# Antibody Fv edits against a C40 family peptidase

A tryptophan on a helix marks the site where this antibody Fv meets its target, a C40 family peptidase from Arthrobacter sp. UM1. Every structure and binding outcome here is a prediction, with no measurement behind it.

Target sequence: TKGGMDCSGFTRWVYSKAYGRDVLGATTAAQQSRSGKLTSAPQAGDLVLYSKGSAGTAYHVAIYLGNGRIAHEPKPGMRMTYGTLPSPKYSTAHVYYVHVQ

Starting Fv: VH: EVQLQQSGPELVKPGASVKMSCKASGYNFTDYFINWVKQSHGKSLEWIGRIFPAIDLIFYNQKFKGKATLTVDKSSRTAHMELRSLTSADSALYFCVRGSDGLPSALAYWGQGTTVTVSS VL: DILLTQSPAILSVSPGERVSFSCRASQSISTYLHWYQQRTNGSPRLVIKYASTLESGIPSRFSGSGSGTDFTLSINSVESEDIADYYCQQNAIRPYTFGGGTKLEIK

Numbering is sequential along each chain, and antibody residues are marked heavy or light. At the start, heavy Phe52 lies against target Trp13 and Lys17, while heavy Phe33, Arg50 and Phe59 gather around target Ala18. Heavy Ile55 occupies a hydrophobic patch formed by target Phe10, Val14, Leu65, Ala71 and Met80. Each step edits the current lead, initially this Fv, and is compared with it.

## 1. Heavy p.Ile58Val

Heavy Ile58, in CDR-H2, has no lasting contact with the target. For the p.Ile58Val variant, the predicted affinity holds steady. Valine only grazes target Ala44, so trimming a carbon here probably changes little of the buried surface. The edit is not kept.

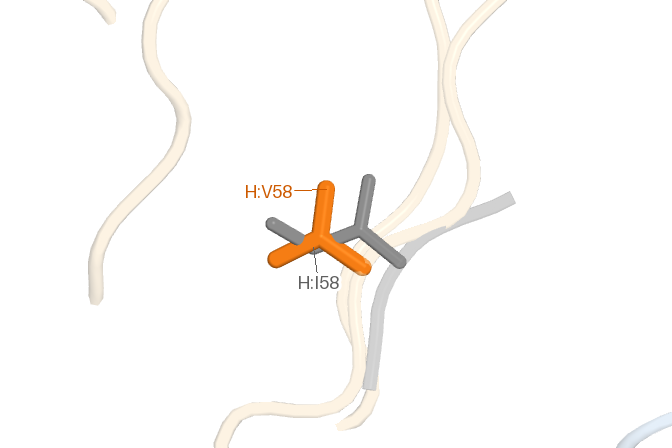
Heavy p.Ile58Val, old side chain in gray and new in orange, with no target residue (blue in close-ups) near enough to draw. Each close-up shows one of several predicted models, with close polar atoms joined by dashes; some don't hold up in repeat predictions, and the text doesn't count them.

## 2. Heavy p.Leu103Tyr

Heavy Leu103, in CDR-H3, rests on target Gly20 just past the helix. With p.Leu103Tyr, modelled binding stays about level. The ring spreads over target Tyr19, Gly20 and Arg21, but heavy Arg50 loses its hold on target Ala18 and heavy Phe33 leaves target Lys17. Gains and losses may cancel, and the current lead stands.

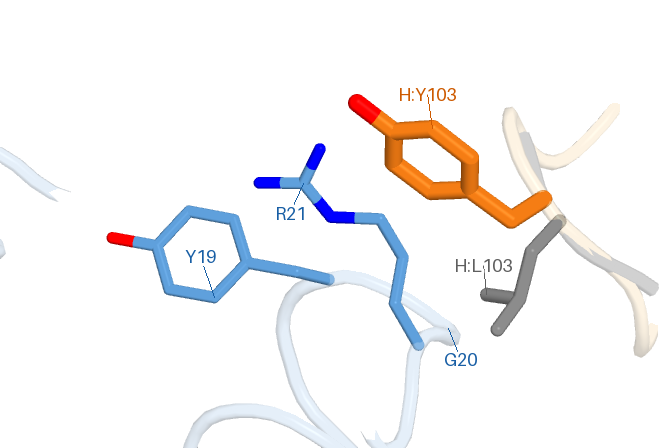
Heavy p.Leu103Tyr beside target Tyr19, Gly20 and Arg21, with the old binder superimposed on the new pose.

## 3. Heavy p.Tyr32His/p.Ile58Val

Heavy Tyr32, in CDR-H1, brushes target Lys17, and heavy Ile58 has no regular partner. What the pair is predicted to do to binding is strengthen it, and both edits enter the current lead.

Heavy His32 makes no stable contact, and heavy Val58 only skims target Ala44. The gains lie elsewhere in CDR-H2: heavy Phe52 meets target Val14, heavy Leu57 meets target Gly45, and the heavy Ile55 backbone hydrogen-bonds to target Tyr82. Heavy Phe59 and Leu103 lose their packing. Since the valine alone is neutral, the histidine or the combination may reseat the loops.

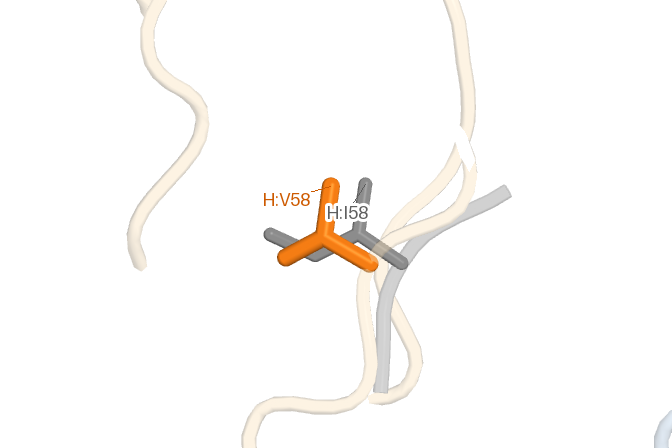
Heavy p.Ile58Val, with no target residue within drawing distance.

## 4. Heavy p.Ile55Leu

Heavy Ile55, in CDR-H2, sits among target Phe10, Val14, Leu65, Ala71 and Met80, its backbone bonded to target Tyr82. Note: p.Ile55Leu is expected to weaken the complex greatly. The variant cannot be placed reliably, so its contacts are unknown. Leucine is equally large but branches farther from the backbone, which suggests that this patch selects for shape as well as hydrophobicity. Isoleucine stays.

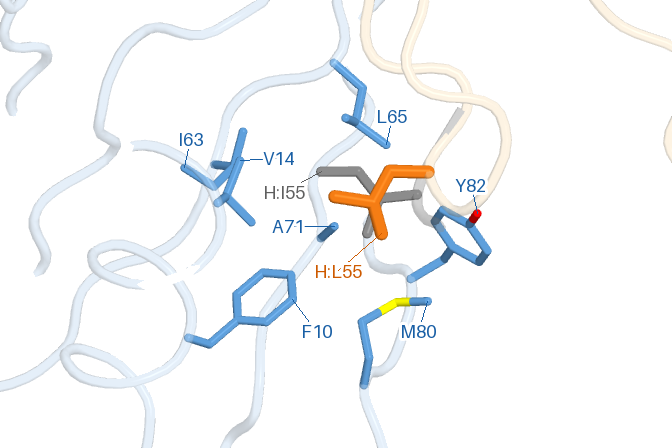
Heavy p.Ile55Leu with target Phe10, Val14, Ile63, Leu65, Ala71, Met80 and Tyr82.

## 5. Heavy p.Phe33Tyr

Heavy Phe33, in CDR-H1, presses against target Lys17 and Ala18. In the prediction, p.Phe33Tyr appears highly detrimental to binding, and it is dropped. No trustworthy arrangement of the complex emerges. The added hydroxyl may find neither room nor a hydrogen-bond partner against the helix.

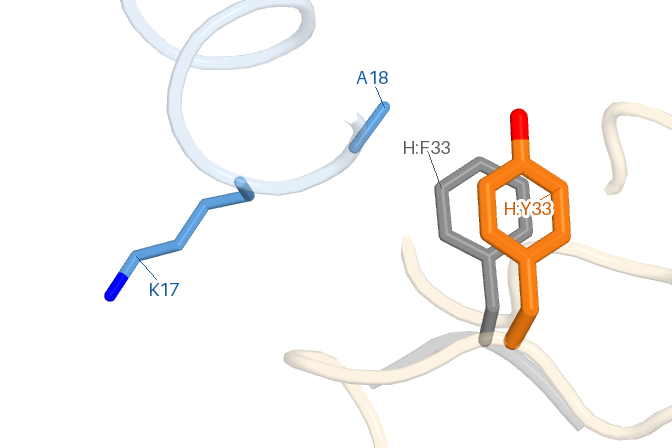
Heavy p.Phe33Tyr with target Lys17 and Ala18.

## 6. Light p.Pro95Thr

Light Pro95, in CDR-L3, makes no sustained target contact. For the p.Pro95Thr variant, the computed affinity improves greatly, and it becomes the current lead.

Threonine has no steady partner either. However, light Asn91 now hydrogen-bonds to the target Tyr19 backbone, light Tyr32 lies against target Arg21, and heavy Phe59 returns to target Ala18. Some heavy contacts go, including a hydrogen bond from heavy Asp56 to target Tyr82. Removing proline's backbone constraint plausibly lets the light chain settle against the end of the helix.

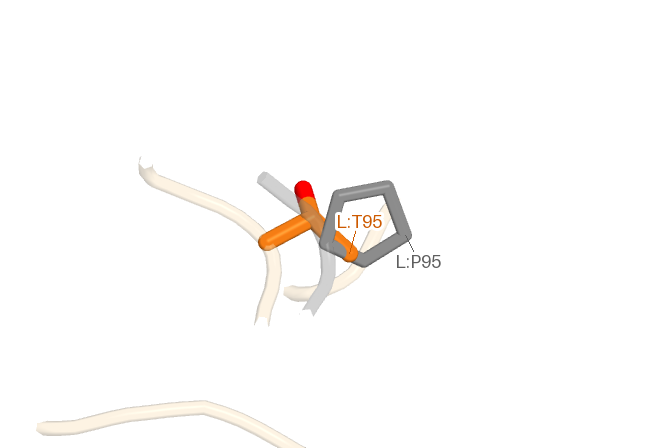
Light p.Pro95Thr, with the old binder superimposed on the new pose and no target residue near enough to show.

## 7. Heavy p.Asp31Tyr/p.Leu103Ser

Heavy Asp31, in CDR-H1, touches target Trp13, and heavy Leu103 is again on target Gly20. With p.Asp31Tyr/p.Leu103Ser, predicted binding holds steady. The tyrosine stays on target Trp13 and bonds through its backbone to target Lys17. The new serine loses contact, while heavy Ser105 gains a hydrogen bond to the target Tyr19 backbone. The edits may be individually minor or may offset each other, and neither is kept.

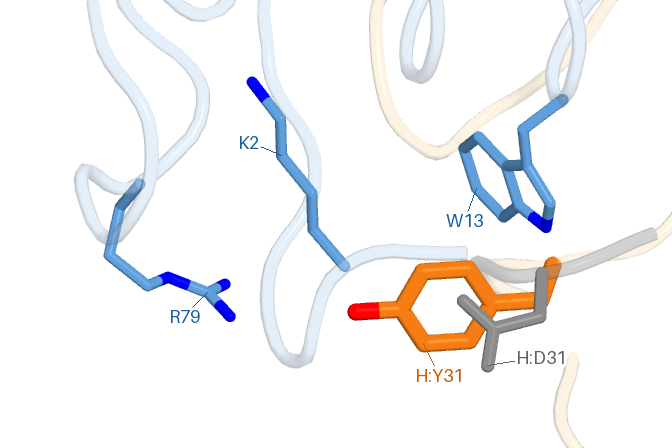
Heavy p.Asp31Tyr with target Lys2, Trp13 and Arg79.

## 8. Heavy p.Phe33Leu

This edit replaces the heavy Phe33 ring that covers target Lys17 and Ala18. What p.Phe33Leu does to modelled binding is leave it much as it is. Leucine reaches the same residues, although heavy Ile55 slips off target Met80. A nonpolar side chain seems sufficient here, aromatic or not. The current lead is unchanged.

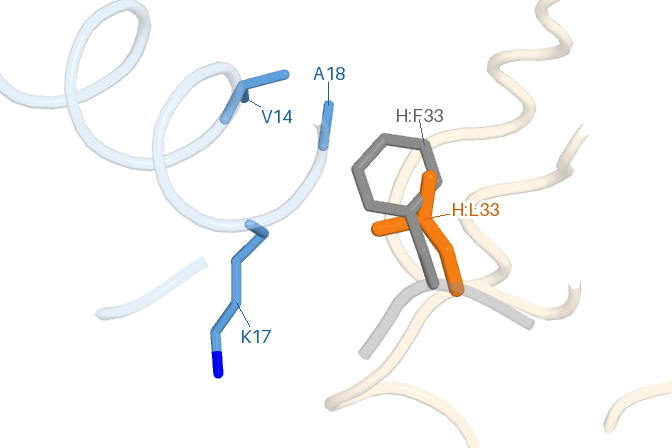
Heavy p.Phe33Leu with target Val14, Lys17 and Ala18.

## 9. Heavy p.Leu57Gln/p.Ser105Thr

Heavy Leu57, in CDR-H2, lies across target Ala44, Gly45, Ile63 and Leu65. Heavy Ser105, in CDR-H3, shares a backbone-to-backbone hydrogen bond with target Gly20. Note: the pair is expected to weaken the complex sharply, and it is discarded.

Glutamine hydrogen-bonds to the target Gly45 backbone but retains packing only with target Leu65. Threonine preserves the bond to target Gly20 and also leans on it. A polar amide on a hydrophobic surface is the likelier cost, though neither edit is tested alone.

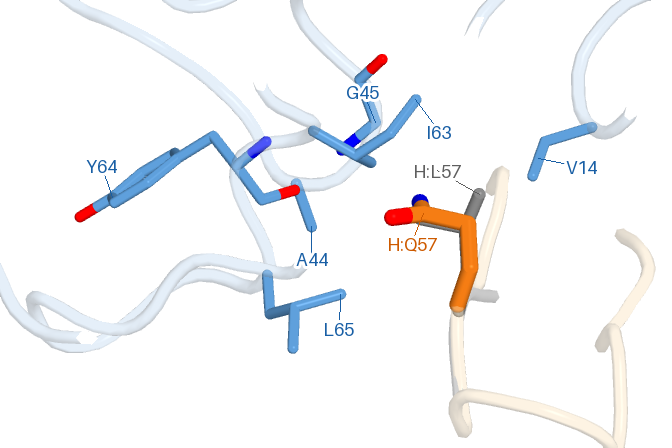
Heavy p.Leu57Gln with target Val14, Ala44, Gly45, Ile63, Tyr64 and Leu65.

## 10. Heavy p.Leu103Phe/light p.Tyr32Ala

Heavy Leu103 contacts target Gly20, and light Tyr32, in CDR-L1, contacts target Arg21. Together the edits appear inconsequential for predicted binding. Phenylalanine extends over target Ser16, Lys17 and Gly20, whereas alanine scarcely reaches target Arg21. Wider packing on one side may make up for less on the other. Neither edit is carried forward.

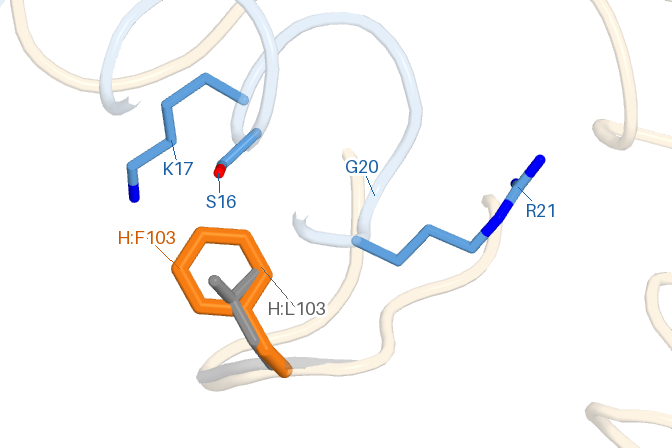
Heavy p.Leu103Phe with target Ser16, Lys17, Gly20 and Arg21.

## 11. Light p.Ile93Tyr

Light Ile93, in CDR-L3, has only glancing contact with target Tyr19 and Gln101. For the p.Ile93Tyr variant, the predicted affinity is about the same. Tyrosine settles against target Gln101, the last residue of the chain shown, where packing may be too exposed to add much. The edit is set aside.

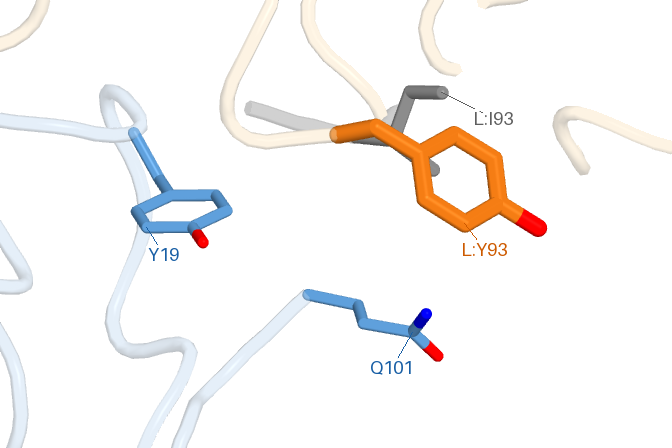
Light p.Ile93Tyr with target Tyr19 and Gln101.

## 12. Heavy p.Phe33Met

Heavy Phe33 still sits on target Lys17 and Ala18. With p.Phe33Met, computed binding holds steady. Of those partners methionine keeps only Ala18, and a salt bridge appears between heavy Asp56 and target Arg69. Like leucine, it seems to supply enough nonpolar surface without tyrosine's hydroxyl. The current lead retains phenylalanine.

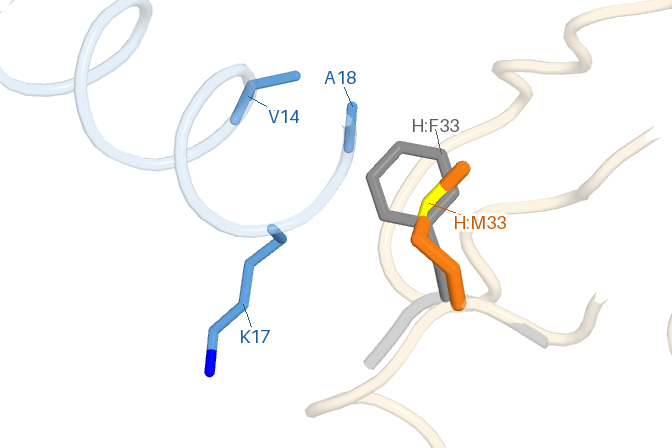
Heavy p.Phe33Met with target Val14, Lys17 and Ala18.

## 13. Light p.Tyr32Met/p.Arg94Trp

Light Tyr32 rests on target Arg21. Light Arg94, in CDR-L3, lies against target Tyr19 and hydrogen-bonds to target Tyr15 and the backbones of target Val100 and Gln101. What the pair does to predicted binding is weaken it severely, so it is not kept.

Methionine has no lasting contact, and tryptophan merely brushes target Tyr15 and Tyr19. Because step 10 tolerates losing light Tyr32, the missing arginine hydrogen bonds are the more probable cause, although no variant isolates either edit.

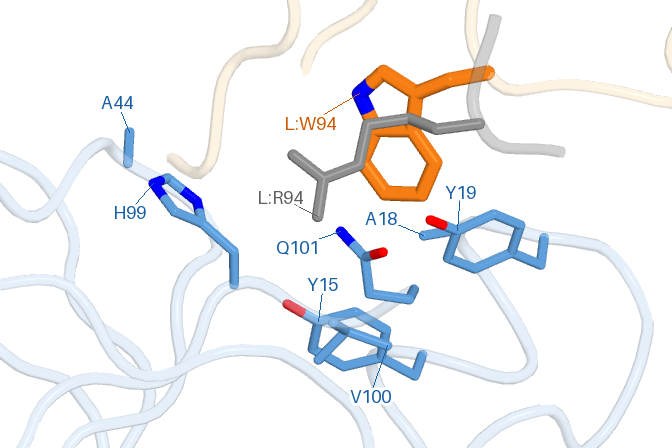
Light p.Arg94Trp with nearby target residues including Tyr15, Tyr19, Val100 and Gln101.

## 14. Heavy p.Gly99Leu

Heavy Gly99, at the start of CDR-H3, has no consistent target partner. In the model, p.Gly99Leu appears beneficial to binding, and it joins the current lead.

Leucine lightly touches target Lys17, Ala18, Tyr19 and Gly20. Heavy Phe33 gains target Val14, heavy Leu103 gains target Ser16, and light Tyr50 gains target Arg21. Meanwhile heavy Phe52 leaves target Lys17 and heavy Ile55 leaves target Val14. The leucine may fill a gap over the helix end or steady a loop that glycine leaves flexible.

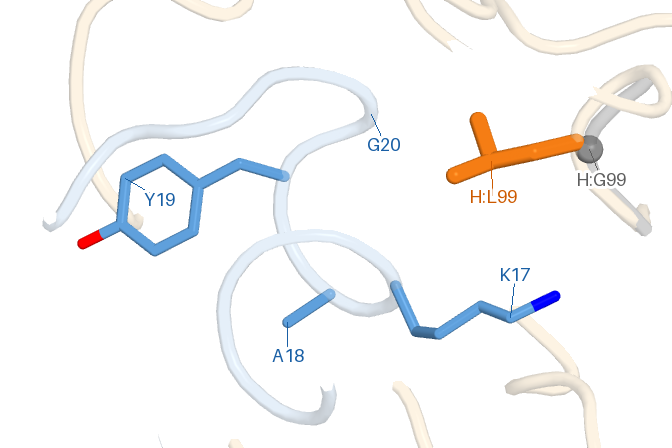
Heavy p.Gly99Leu with target Lys17, Ala18, Tyr19 and Gly20.

## 15. Light p.Tyr96Gly

Light Tyr96, in CDR-L3, hydrogen-bonds to the backbones of target Ala18 and Tyr19 and leans on the latter. Note: p.Tyr96Gly is expected to leave the strength of the complex unchanged. Glycine loses all of these contacts, while heavy Phe52 regains target Lys17 and heavy Ile55 regains target Val14. The contacts do not fully explain why so large a deletion is tolerated. Tyrosine stays.

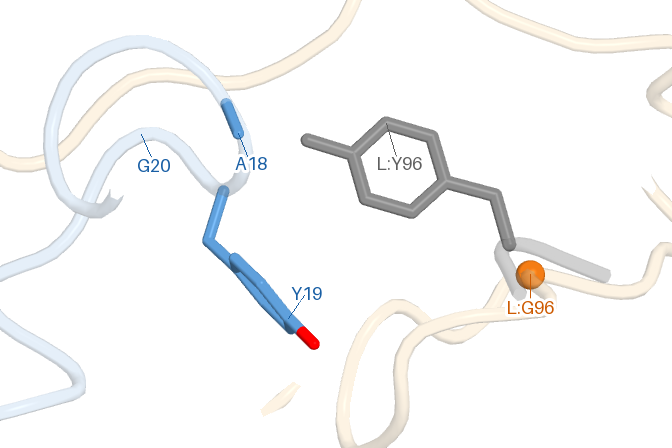
Light p.Tyr96Gly with target Ala18, Tyr19 and Gly20.

## 16. Light p.Ile93Tyr/p.Arg94Lys

Light Ile93 now rests on target Gln101. Light Arg94 forms a salt bridge with target Asp46 and hydrogen-bonds to target Tyr15 and the Val100 backbone. For the p.Ile93Tyr/p.Arg94Lys variant, the modelled affinity holds steady, and the current lead stands.

Tyrosine keeps the contact with target Gln101. Lysine gives up target Asp46 and Tyr15, but lies along target Tyr19 and bonds to the backbones of target Val100 and Gln101. A long, positively charged donor seems adequate even without the salt bridge.

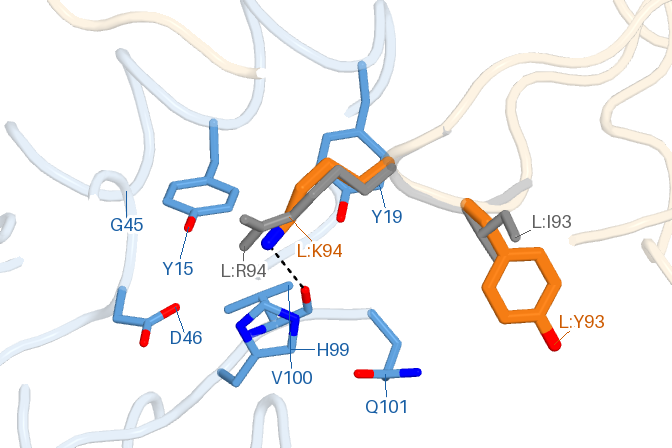
Light p.Ile93Tyr/p.Arg94Lys with target residues including Tyr15, Tyr19, Asp46, Val100 and Gln101.

## The resulting design

The best design carries heavy p.Tyr32His/p.Ile58Val/p.Gly99Leu and light p.Pro95Thr. It is predicted to bind far better than the starting Fv, and its interface is modelled with confidence.

Final Fv: VH: EVQLQQSGPELVKPGASVKMSCKASGYNFTDHFINWVKQSHGKSLEWIGRIFPAIDLVFYNQKFKGKATLTVDKSSRTAHMELRSLTSADSALYFCVRLSDGLPSALAYWGQGTTVTVSS VL: DILLTQSPAILSVSPGERVSFSCRASQSISTYLHWYQQRTNGSPRLVIKYASTLESGIPSRFSGSGSGTDFTLSINSVESEDIADYYCQQNAIRTYTFGGGTKLEIK

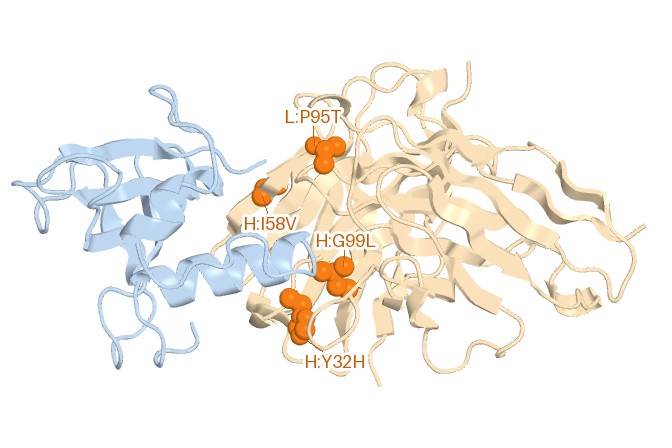
The whole final complex, with the target pale blue, the binder pale orange and side chains that differ from the start as orange spheres.

## What this target wants from a binder

The predictions favor a hydrophobic CDR-H2, with isoleucine at heavy 55 against target Phe10, Leu65, Ala71 and Met80, and leucine at heavy 57 beside it. Heavy Phe52, Phe59 and Arg50 line the target helix together with heavy 33, which accepts phenylalanine, leucine or methionine. At light 94, they favor arginine or lysine reaching the backbone of target Val100.

The predicted gains come from positions with little direct contact: threonine at light 95, leucine at heavy 99, and heavy His32 together with Val58. These probably work by helping neighbouring residues sit better. Larger aromatics at heavy 103 or light 93 add contact without a predicted benefit.

The predictions argue against leucine at heavy 55 and tyrosine at heavy 33, however conservative those edits look. Glutamine at heavy 57 and tryptophan at light 94 also look best avoided, though that evidence comes only from paired edits.